Interviewer: The target is a putative bacterial pterin-4-alpha-carbinolamine dehydratase: MPAISKLPDADVTRELATLDGWIREGDKITREYKFADFVTAFSFMAGAALAAEKMDHHPEWFNVYNKVRVHLTTHDAGGISAFDFQLARTMDTQARRLLG

The starting nanobody, numbered sequentially along its chain, is: EVQLVESGGGVVQPGGSLRLSCAASGFNVEDDIMYWYRQAAGIERELIAAIYIDDITFYVDSVKGRFTISRDNSENTMYLQMNSLRAEDTGLYYCARVPLGGLRRRRRGDGEFSWGQGTLVTVSS

Here is the predicted structure of the unmutated complex.
Amino acid sequence: MPAISKLPDADVTRELATLDGWIREGDKITREYKFADFVTAFSFMAGAALAAEKMDHHPEWFNVYNKVRVHLTTHDAGGISAFDFQLARTMDTQARRLLG
Amino acid sequence: EVQLVESGGGVVQPGGSLRLSCAASGFNVEDDIMYWYRQAAGIERELIAAIYIDDITFYVDSVKGRFTISRDNSENTMYLQMNSLRAEDTGLYYCARVPLGGLRRRRRGDGEFSWGQGTLVTVSS
Repeated sequence: MPAISKLPDADVTRELATLDGWIREGDKITREYKFADFVTAFSFMAGAALAAEKMDHHPEWFNVYNKVRVHLTTHDAGGISAFDFQLARTMDTQARRLLG
Repeated sequence: EVQLVESGGGVVQPGGSLRLSCAASGFNVEDDIMYWYRQAAGIERELIAAIYIDDITFYVDSVKGRFTISRDNSENTMYLQMNSLRAEDTGLYYCARVPLGGLRRRRRGDGEFSWGQGTLVTVSS
């Protein structure tokens, strides 16, 4: 029995409609960020990692130079949950501060 | 025990305003994701607004610019200010809550929605 509730597909659709750059890929939501350079991309990842650890909810992500590709899903829910959208919105807020 | 009690619904003319309240007990409204849903007759419950941790807000296009979600942590209450109401806004309005474990280690029941009973909003001439 999952410990965390999966969001209905309609709610995922509504949430995504207001998030620029995020798309649904199966049981995940995904965005790629592009920063000015590696230092900025890593700074984003460091800040995002602290937020993720605070809520005990961590991304699947990878970084190549100035790009960070992020996949969010909730394994305990078997799909996309409110936790994924909370982290996505937090990441977008942090990224906006760095995309200058 | 978690409770959500909506109030402030009523009958209003098109173009009017209403403020809905969602009084919470058993948790702090500042610690969790809070939502407003609405349900028109014969239609599934529709997510219309959310307030996330650090007061990040989200609105569906049909209400954006007309509705404002907010919360007052001292009163442990979430609000939905509804302006420029239209006939299409008629429905039963629910508040909902999803626990994030108080931004601590996840626990059983985290991510589960808690719902109020709803408050009816009727927009008619």

Designer: Every structure and binding effect here is computed, not measured.

Interviewer: Does Y35K+F58Y+G109A impair binding to the target?

Designer: Yes, predicted binding is severely impaired. Binder Phe58 originally lies against target Arg14, Glu15, Thr18 and Arg89, while binder Tyr35 and Gly109 only graze the surface. The variant has no reliable pose, so no single change can be blamed.

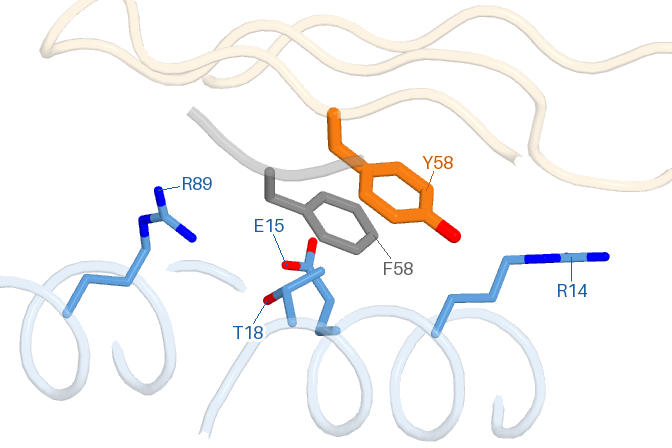
F58Y beside target Arg14, Glu15, Thr18 and Arg89, with the old side chain gray, the new one orange and target residues blue. Each close-up shows one of several predicted models, with close polar atoms joined by dashes; only those that persist from model to model count as bonds in the text.

Interviewer: Does Y35H+R106Y leave affinity intact?

Designer: No, predicted affinity drops sharply, and the pose becomes uncertain. Binder Arg106 originally touches target Ile4 and Phe83 and hydrogen-bonds to the Asp56 backbone. Tyrosine may not reproduce that bond, though replacing binder Tyr35 could also matter.

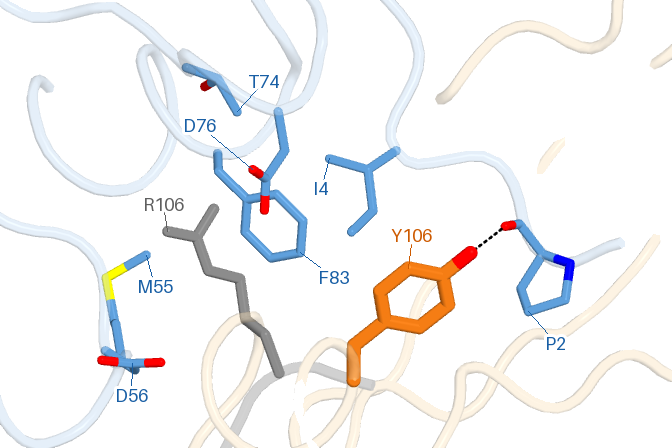
R106Y near target Ile4, Asp56 and Phe83.

Interviewer: Does P99Y+R108W improve binding, or is it a liability?

Designer: It's a major predicted liability, with no dependable pose. Binder Pro99 only brushes target Phe83, and binder Arg108 has no stable partner, so the old contacts don't explain the loss.

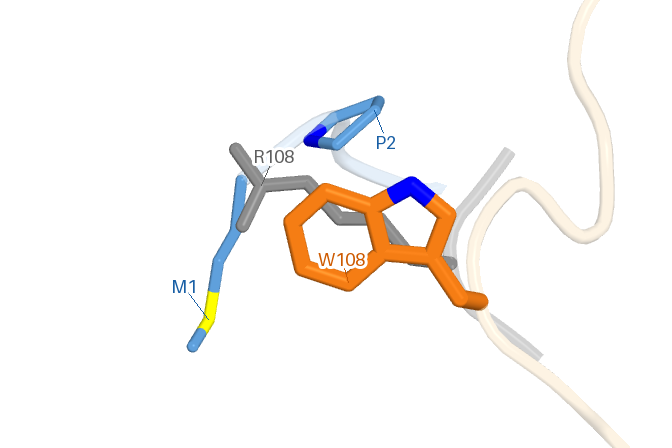
R108W near target Met1 and Pro2.

Interviewer: Could you help me understand how Y59G+L100I affects recognition?

Designer: Predicted recognition improves, and this becomes the template, the design that further changes build on. Binder Ile100 meets target Phe83 and Gln86 as leucine does, and binder position 59 still skims target Thr18. Binder Phe58 loses target Arg14, and binder Val98 loses target Ala82. Isoleucine's branching may fit better, but neither change is isolated.

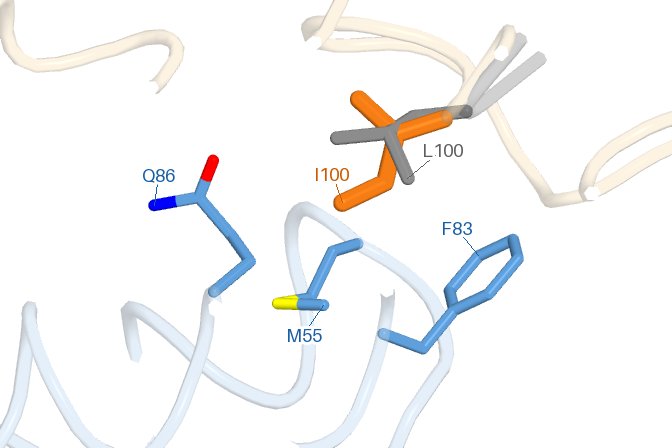
L100I beside target Met55, Phe83 and Gln86.

Interviewer: Relative to the template, is I56P+F58G+L103R tighter or looser?

Designer: Much looser in the prediction, with no convincing pose. In the template, binder Ile56 and Phe58 both rest on target Arg89, and binder Leu103 on target Lys54. Proline and glycine may disturb CDR2, while arginine could repel that lysine.

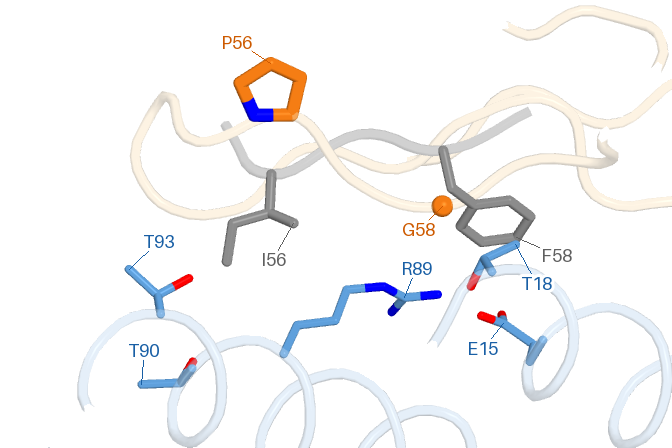
F58G+I56P near target Glu15, Thr18 and Arg89.

Interviewer: Does Y52S+F58L+R105G impair binding?

Designer: Yes, modelled binding is badly impaired, and no clear pose emerges. Binder Tyr52 normally hydrogen-bonds to target Glu15 and lies against Phe85, Gln86 and Arg89. Serine keeps a hydroxyl but lacks the ring and reach, a plausible cause, though the other changes may contribute.

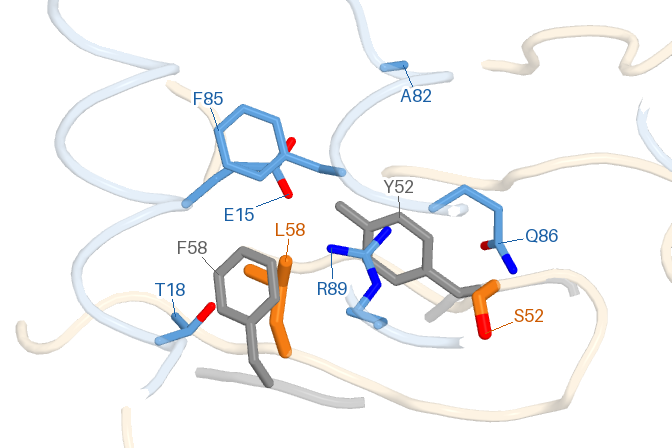
F58L+Y52S near target Glu15, Phe85, Gln86 and Arg89.

Interviewer: Does I53V+D54G+F58G+F113M leave affinity intact?

Designer: No, computed affinity drops. Binder Val53 keeps its hold on target Gln86, and binder Val98 regains target Ala82. But binder Gly58 gives up the ring's packing, and Met113 only grazes target Leu7, where phenylalanine sits snugly. Those losses may be responsible, as may added flexibility at binder position 54, which has no steady contact.

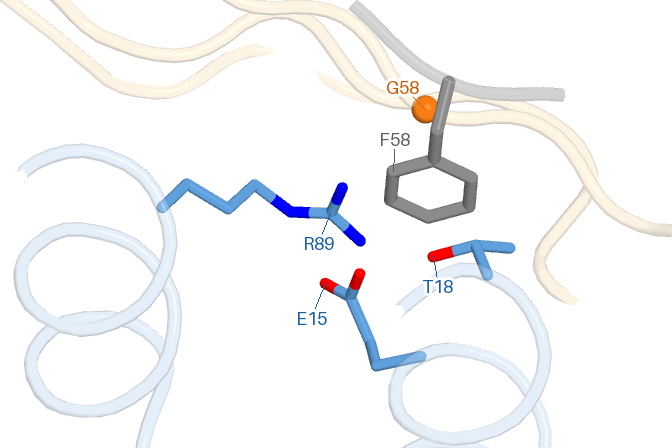
F58G near target Glu15, Thr18 and Arg89.

Interviewer: Is I56P+F58G+F113M an improvement or a liability?

Designer: It's a large predicted liability, and the binder shifts. Its position 56 moves from target Arg89 to Thr93, its Ile33 picks up target Gln86, and its Gly58 and Met113 make no lasting contact. Proline's constrained backbone is a suspect, since the previous step shares the other two changes and suffers less.

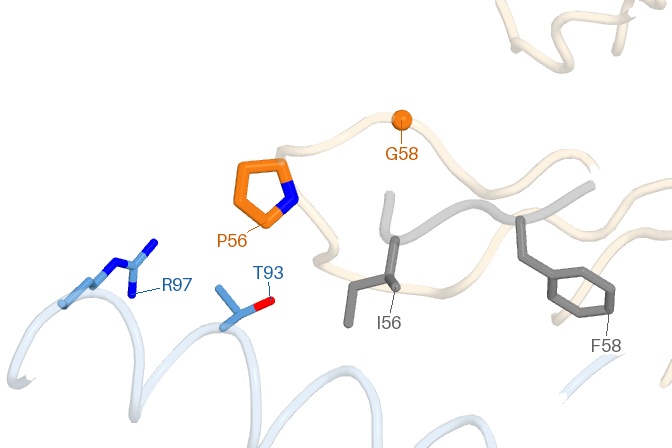
F58G+I56P near target Thr93 and Arg97, with the old binder laid onto the new pose.

Interviewer: What does I53V+F58G+P99G+D110Y do to recognition?

Designer: Recognition is predicted to improve, making this the template. Binder Tyr110 settles against target Ile4 and Phe83, a nonpolar patch that aspartate hardly reaches, and binder Gly99 may let the loop adjust. Binder Val98 and Phe113 gain target Ala82 and Ser5, respectively, while binder Arg106 loses target His57, Asp76 and Phe83. Since I53V+F58G also appears in a losing variant, the CDR3 pair is the likelier source of the gain.

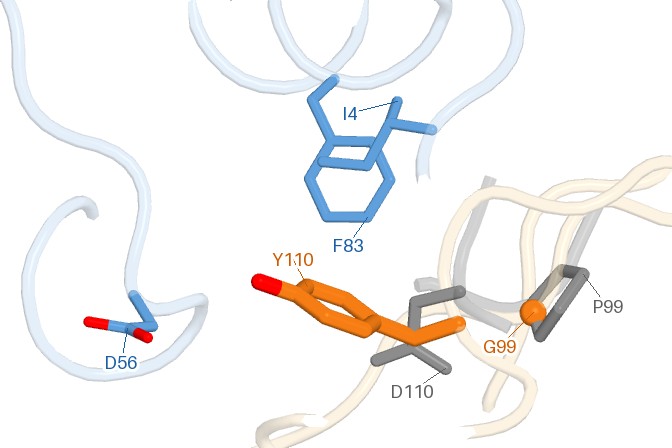
D110Y+P99G beside target Ile4, Asp56 and Phe83.

Interviewer: Is I56L+R105K tighter or looser than that template?

Designer: Neither; predicted affinity is about the same, so the template stays. Binder Leu56 still leans on target Arg89, and binder position 105 remains unengaged. Binder Thr57 gains a backbone hydrogen bond to that same arginine, without evident benefit.

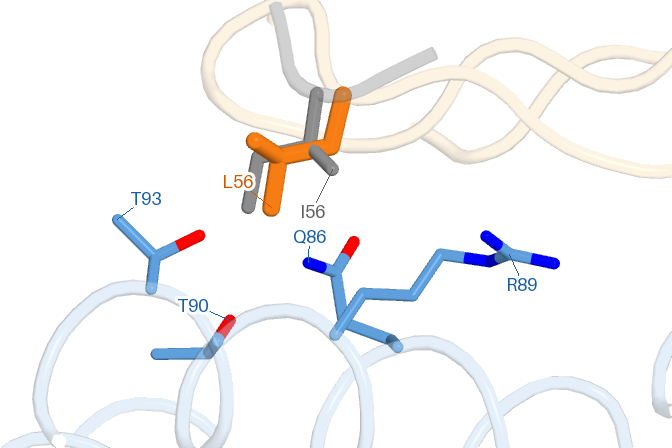
I56L near target Gln86, Arg89, Thr90 and Thr93.

Interviewer: Does V98I+Y110W+G111M impair binding?

Designer: Yes, heavily, by the prediction. Binder Met111 touches target Phe83 but forfeits glycine's backbone hydrogen bonding to target Ser5. Binder Trp110 loses target Ile4, and binder Val53 stops packing against target Gln86, while binder Ile98 keeps target Ala82. Glycine may allow a close backbone approach that a side chain prevents.

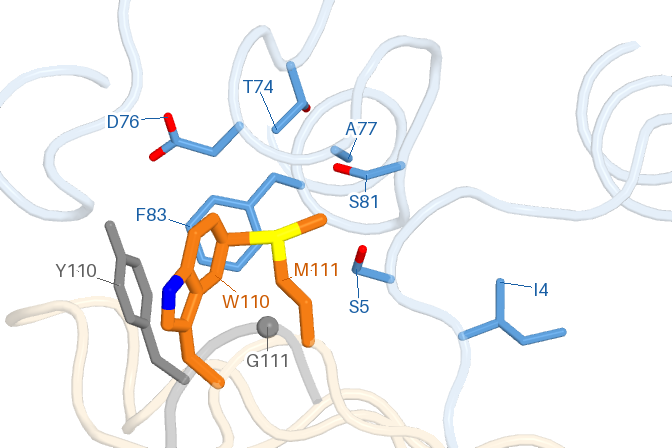
G111M+Y110W near target Ile4, Ser5 and Phe83.

Interviewer: Does V53I+G59Y+I100L+Y110K leave affinity intact?

Designer: No, expected affinity falls steeply. Three changes restore starting residues, and of these, binder Leu100 loses target Gln86. Binder Lys110 keeps target Phe83 but loses Ile4. A flexible, charged chain probably covers that patch less well than tyrosine, though the reversions may share the blame.

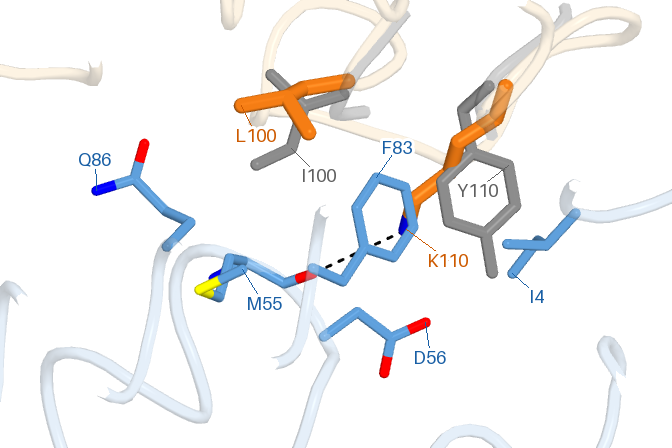
Y110K+I100L near target Ile4, Phe83 and Gln86.

Interviewer: Does I33V+I56L+T57I improve binding, or is it a liability?

Designer: It improves predicted binding and becomes the template. Binder Val33 and Leu56 retain target Ala82 and Arg89, respectively. Binder Ile57 hydrogen-bonds through its backbone to that arginine, and binder Tyr52 adds packing against target Glu15. I56L and the same backbone bond also occur in the neutral step, so the side chains of binder Val33 or Ile57 may make the difference.

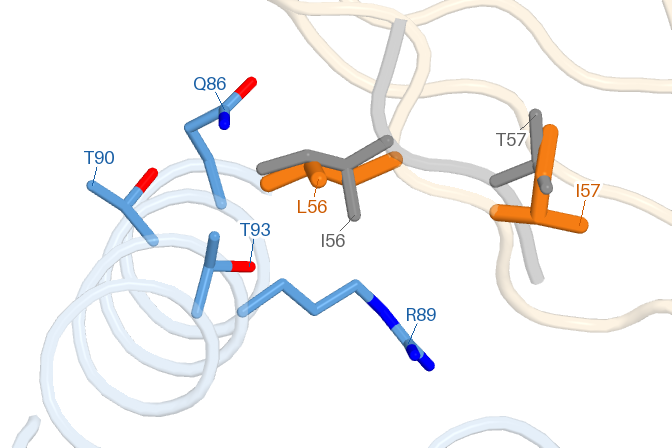
I56L+T57I near target Gln86, Arg89, Thr90 and Thr93.

Interviewer: I wonder how L56I+I100L+G102R+R104G affects recognition.

Designer: Modelled recognition suffers greatly, leaving no trustworthy pose. The changes reshape side chains that meet target Arg89, Phe83 and Gln86, while binder Gly102 and Arg104 have little contact to lose. Altered CDR3 shape is possible, but the contacts don't settle it.

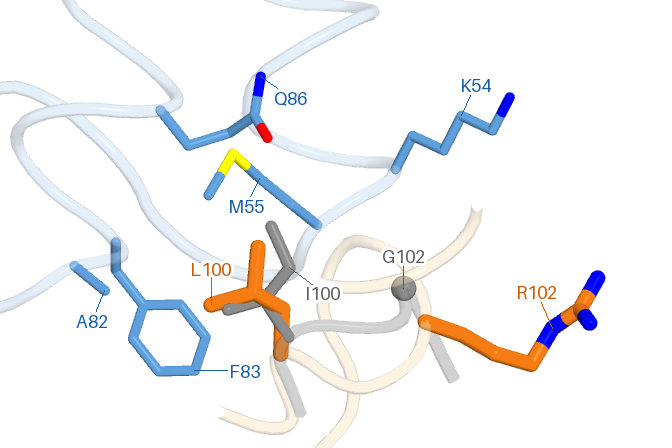
I100L+G102R near target Lys54, Phe83 and Gln86, with the variant laid onto the template's pose.

Interviewer: Is Y52S+Y110L+E112L+F113I tighter or looser than the template?

Designer: Far looser, as computed, and its placement is uncertain. Three binder rings go at once: Tyr52 against target Glu15, Phe85, Gln86 and Arg89, Tyr110 against target Phe83, and Phe113 against target Ser5 and Leu7. Smaller replacements probably cannot cover those surfaces.

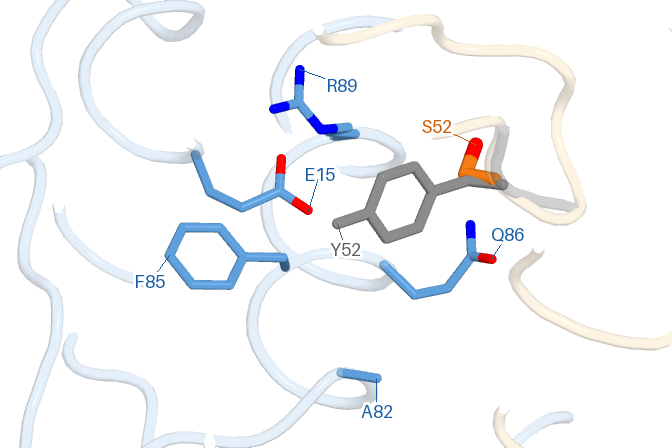
Y52S near target Glu15, Phe85, Gln86 and Arg89, with the variant laid onto the template's pose.

Interviewer: Does V33Q+G111I impair binding?

Designer: Yes, predicted binding is greatly impaired, with no reliable pose. Binder Val33 offers target Ala82 a small nonpolar partner, whereas glutamine is longer and polar. Isoleucine may also obstruct the backbone bond between binder Gly111 and target Ser5. Either could be responsible.

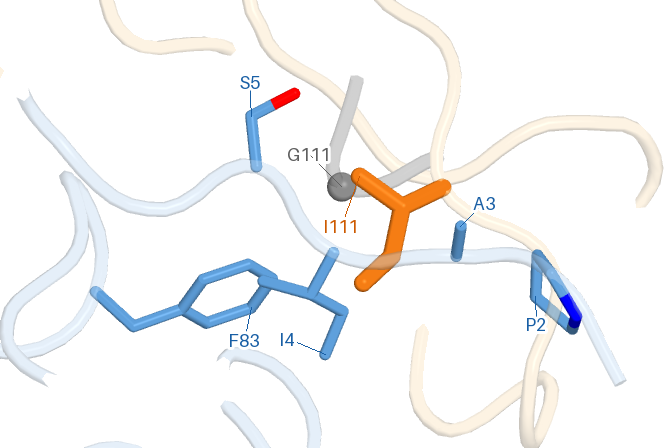
G111I near target Ile4, Ser5 and Phe83, with the variant laid onto the template's pose.

Interviewer: Does Y52W+L103P+Y110W+G111Y leave affinity intact?

Designer: No, modelled affinity plunges, and the pose is unresolved. Tryptophan lacks the hydroxyl that binder Tyr52 can offer target Glu15. Extra bulk at binder positions 110 and 111 may crowd target Phe83 and Ser5, and proline could bend the loop, but these effects cannot be separated.

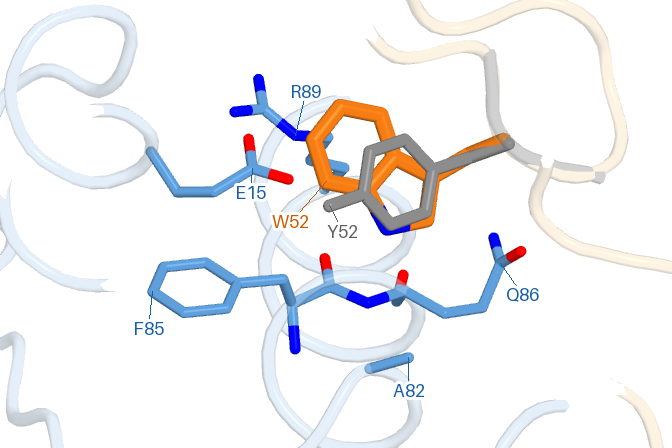
Y52W near target Glu15, Phe85, Gln86 and Arg89, with the variant laid onto the template's pose.

Interviewer: Which design comes out best?

Designer: The one carrying I33V+I53V+I56L+T57I+F58G+Y59G+P99G+L100I+D110Y. It is predicted to bind far better than the start, with a confidently modelled interface: EVQLVESGGGVVQPGGSLRLSCAASGFNVEDDVMYWYRQAAGIERELIAAIYVDDLIGGVDSVKGRFTISRDNSENTMYLQMNSLRAEDTGLYYCARVGIGGLRRRRRGYGEFSWGQGTLVTVSS

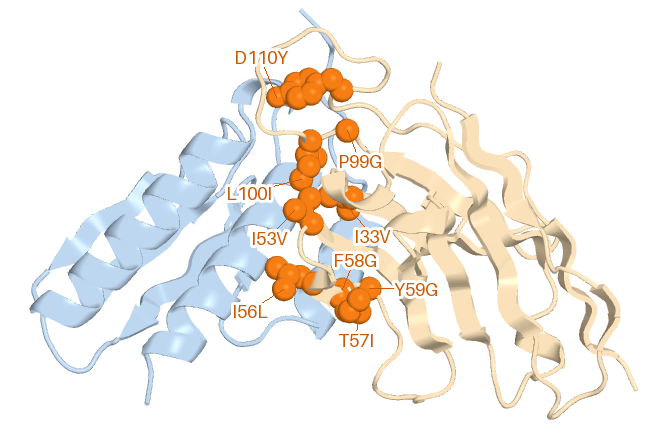
The final complex, with the target pale blue, the binder pale orange and side chains that differ from the start as orange spheres.

Interviewer: What does this target want from a binder?

Designer: In CDR2, the predictions favor Tyr52, whose ring and hydroxyl bridge target Glu15 and the helix bearing Phe85, Gln86 and Arg89. Binder Leu56 adds aliphatic packing, and the backbones of binder Val53, Ile57 and Gly59 bond to target Gln86, Arg89 and Glu15, respectively. Framework Tyr37, Glu46 and Leu47 cover target Asp11, Arg14 and Glu15, though no step tests them.

They also favor compact nonpolar binder residues, Val33 and Val98, at target Ala82, with binder Ile100 and aromatic Tyr110 over target Phe83. Binder Gly111 pairs its backbone with target Ser5, and binder Phe113 lays a ring on target Leu7.

The predictions discourage replacing binder Tyr35, Tyr52 or Phe113, adding bulk at 111, or putting proline at 56, while the ring at 58 can be spared in some combinations. Every step combines changes, so these single-position preferences remain inferences.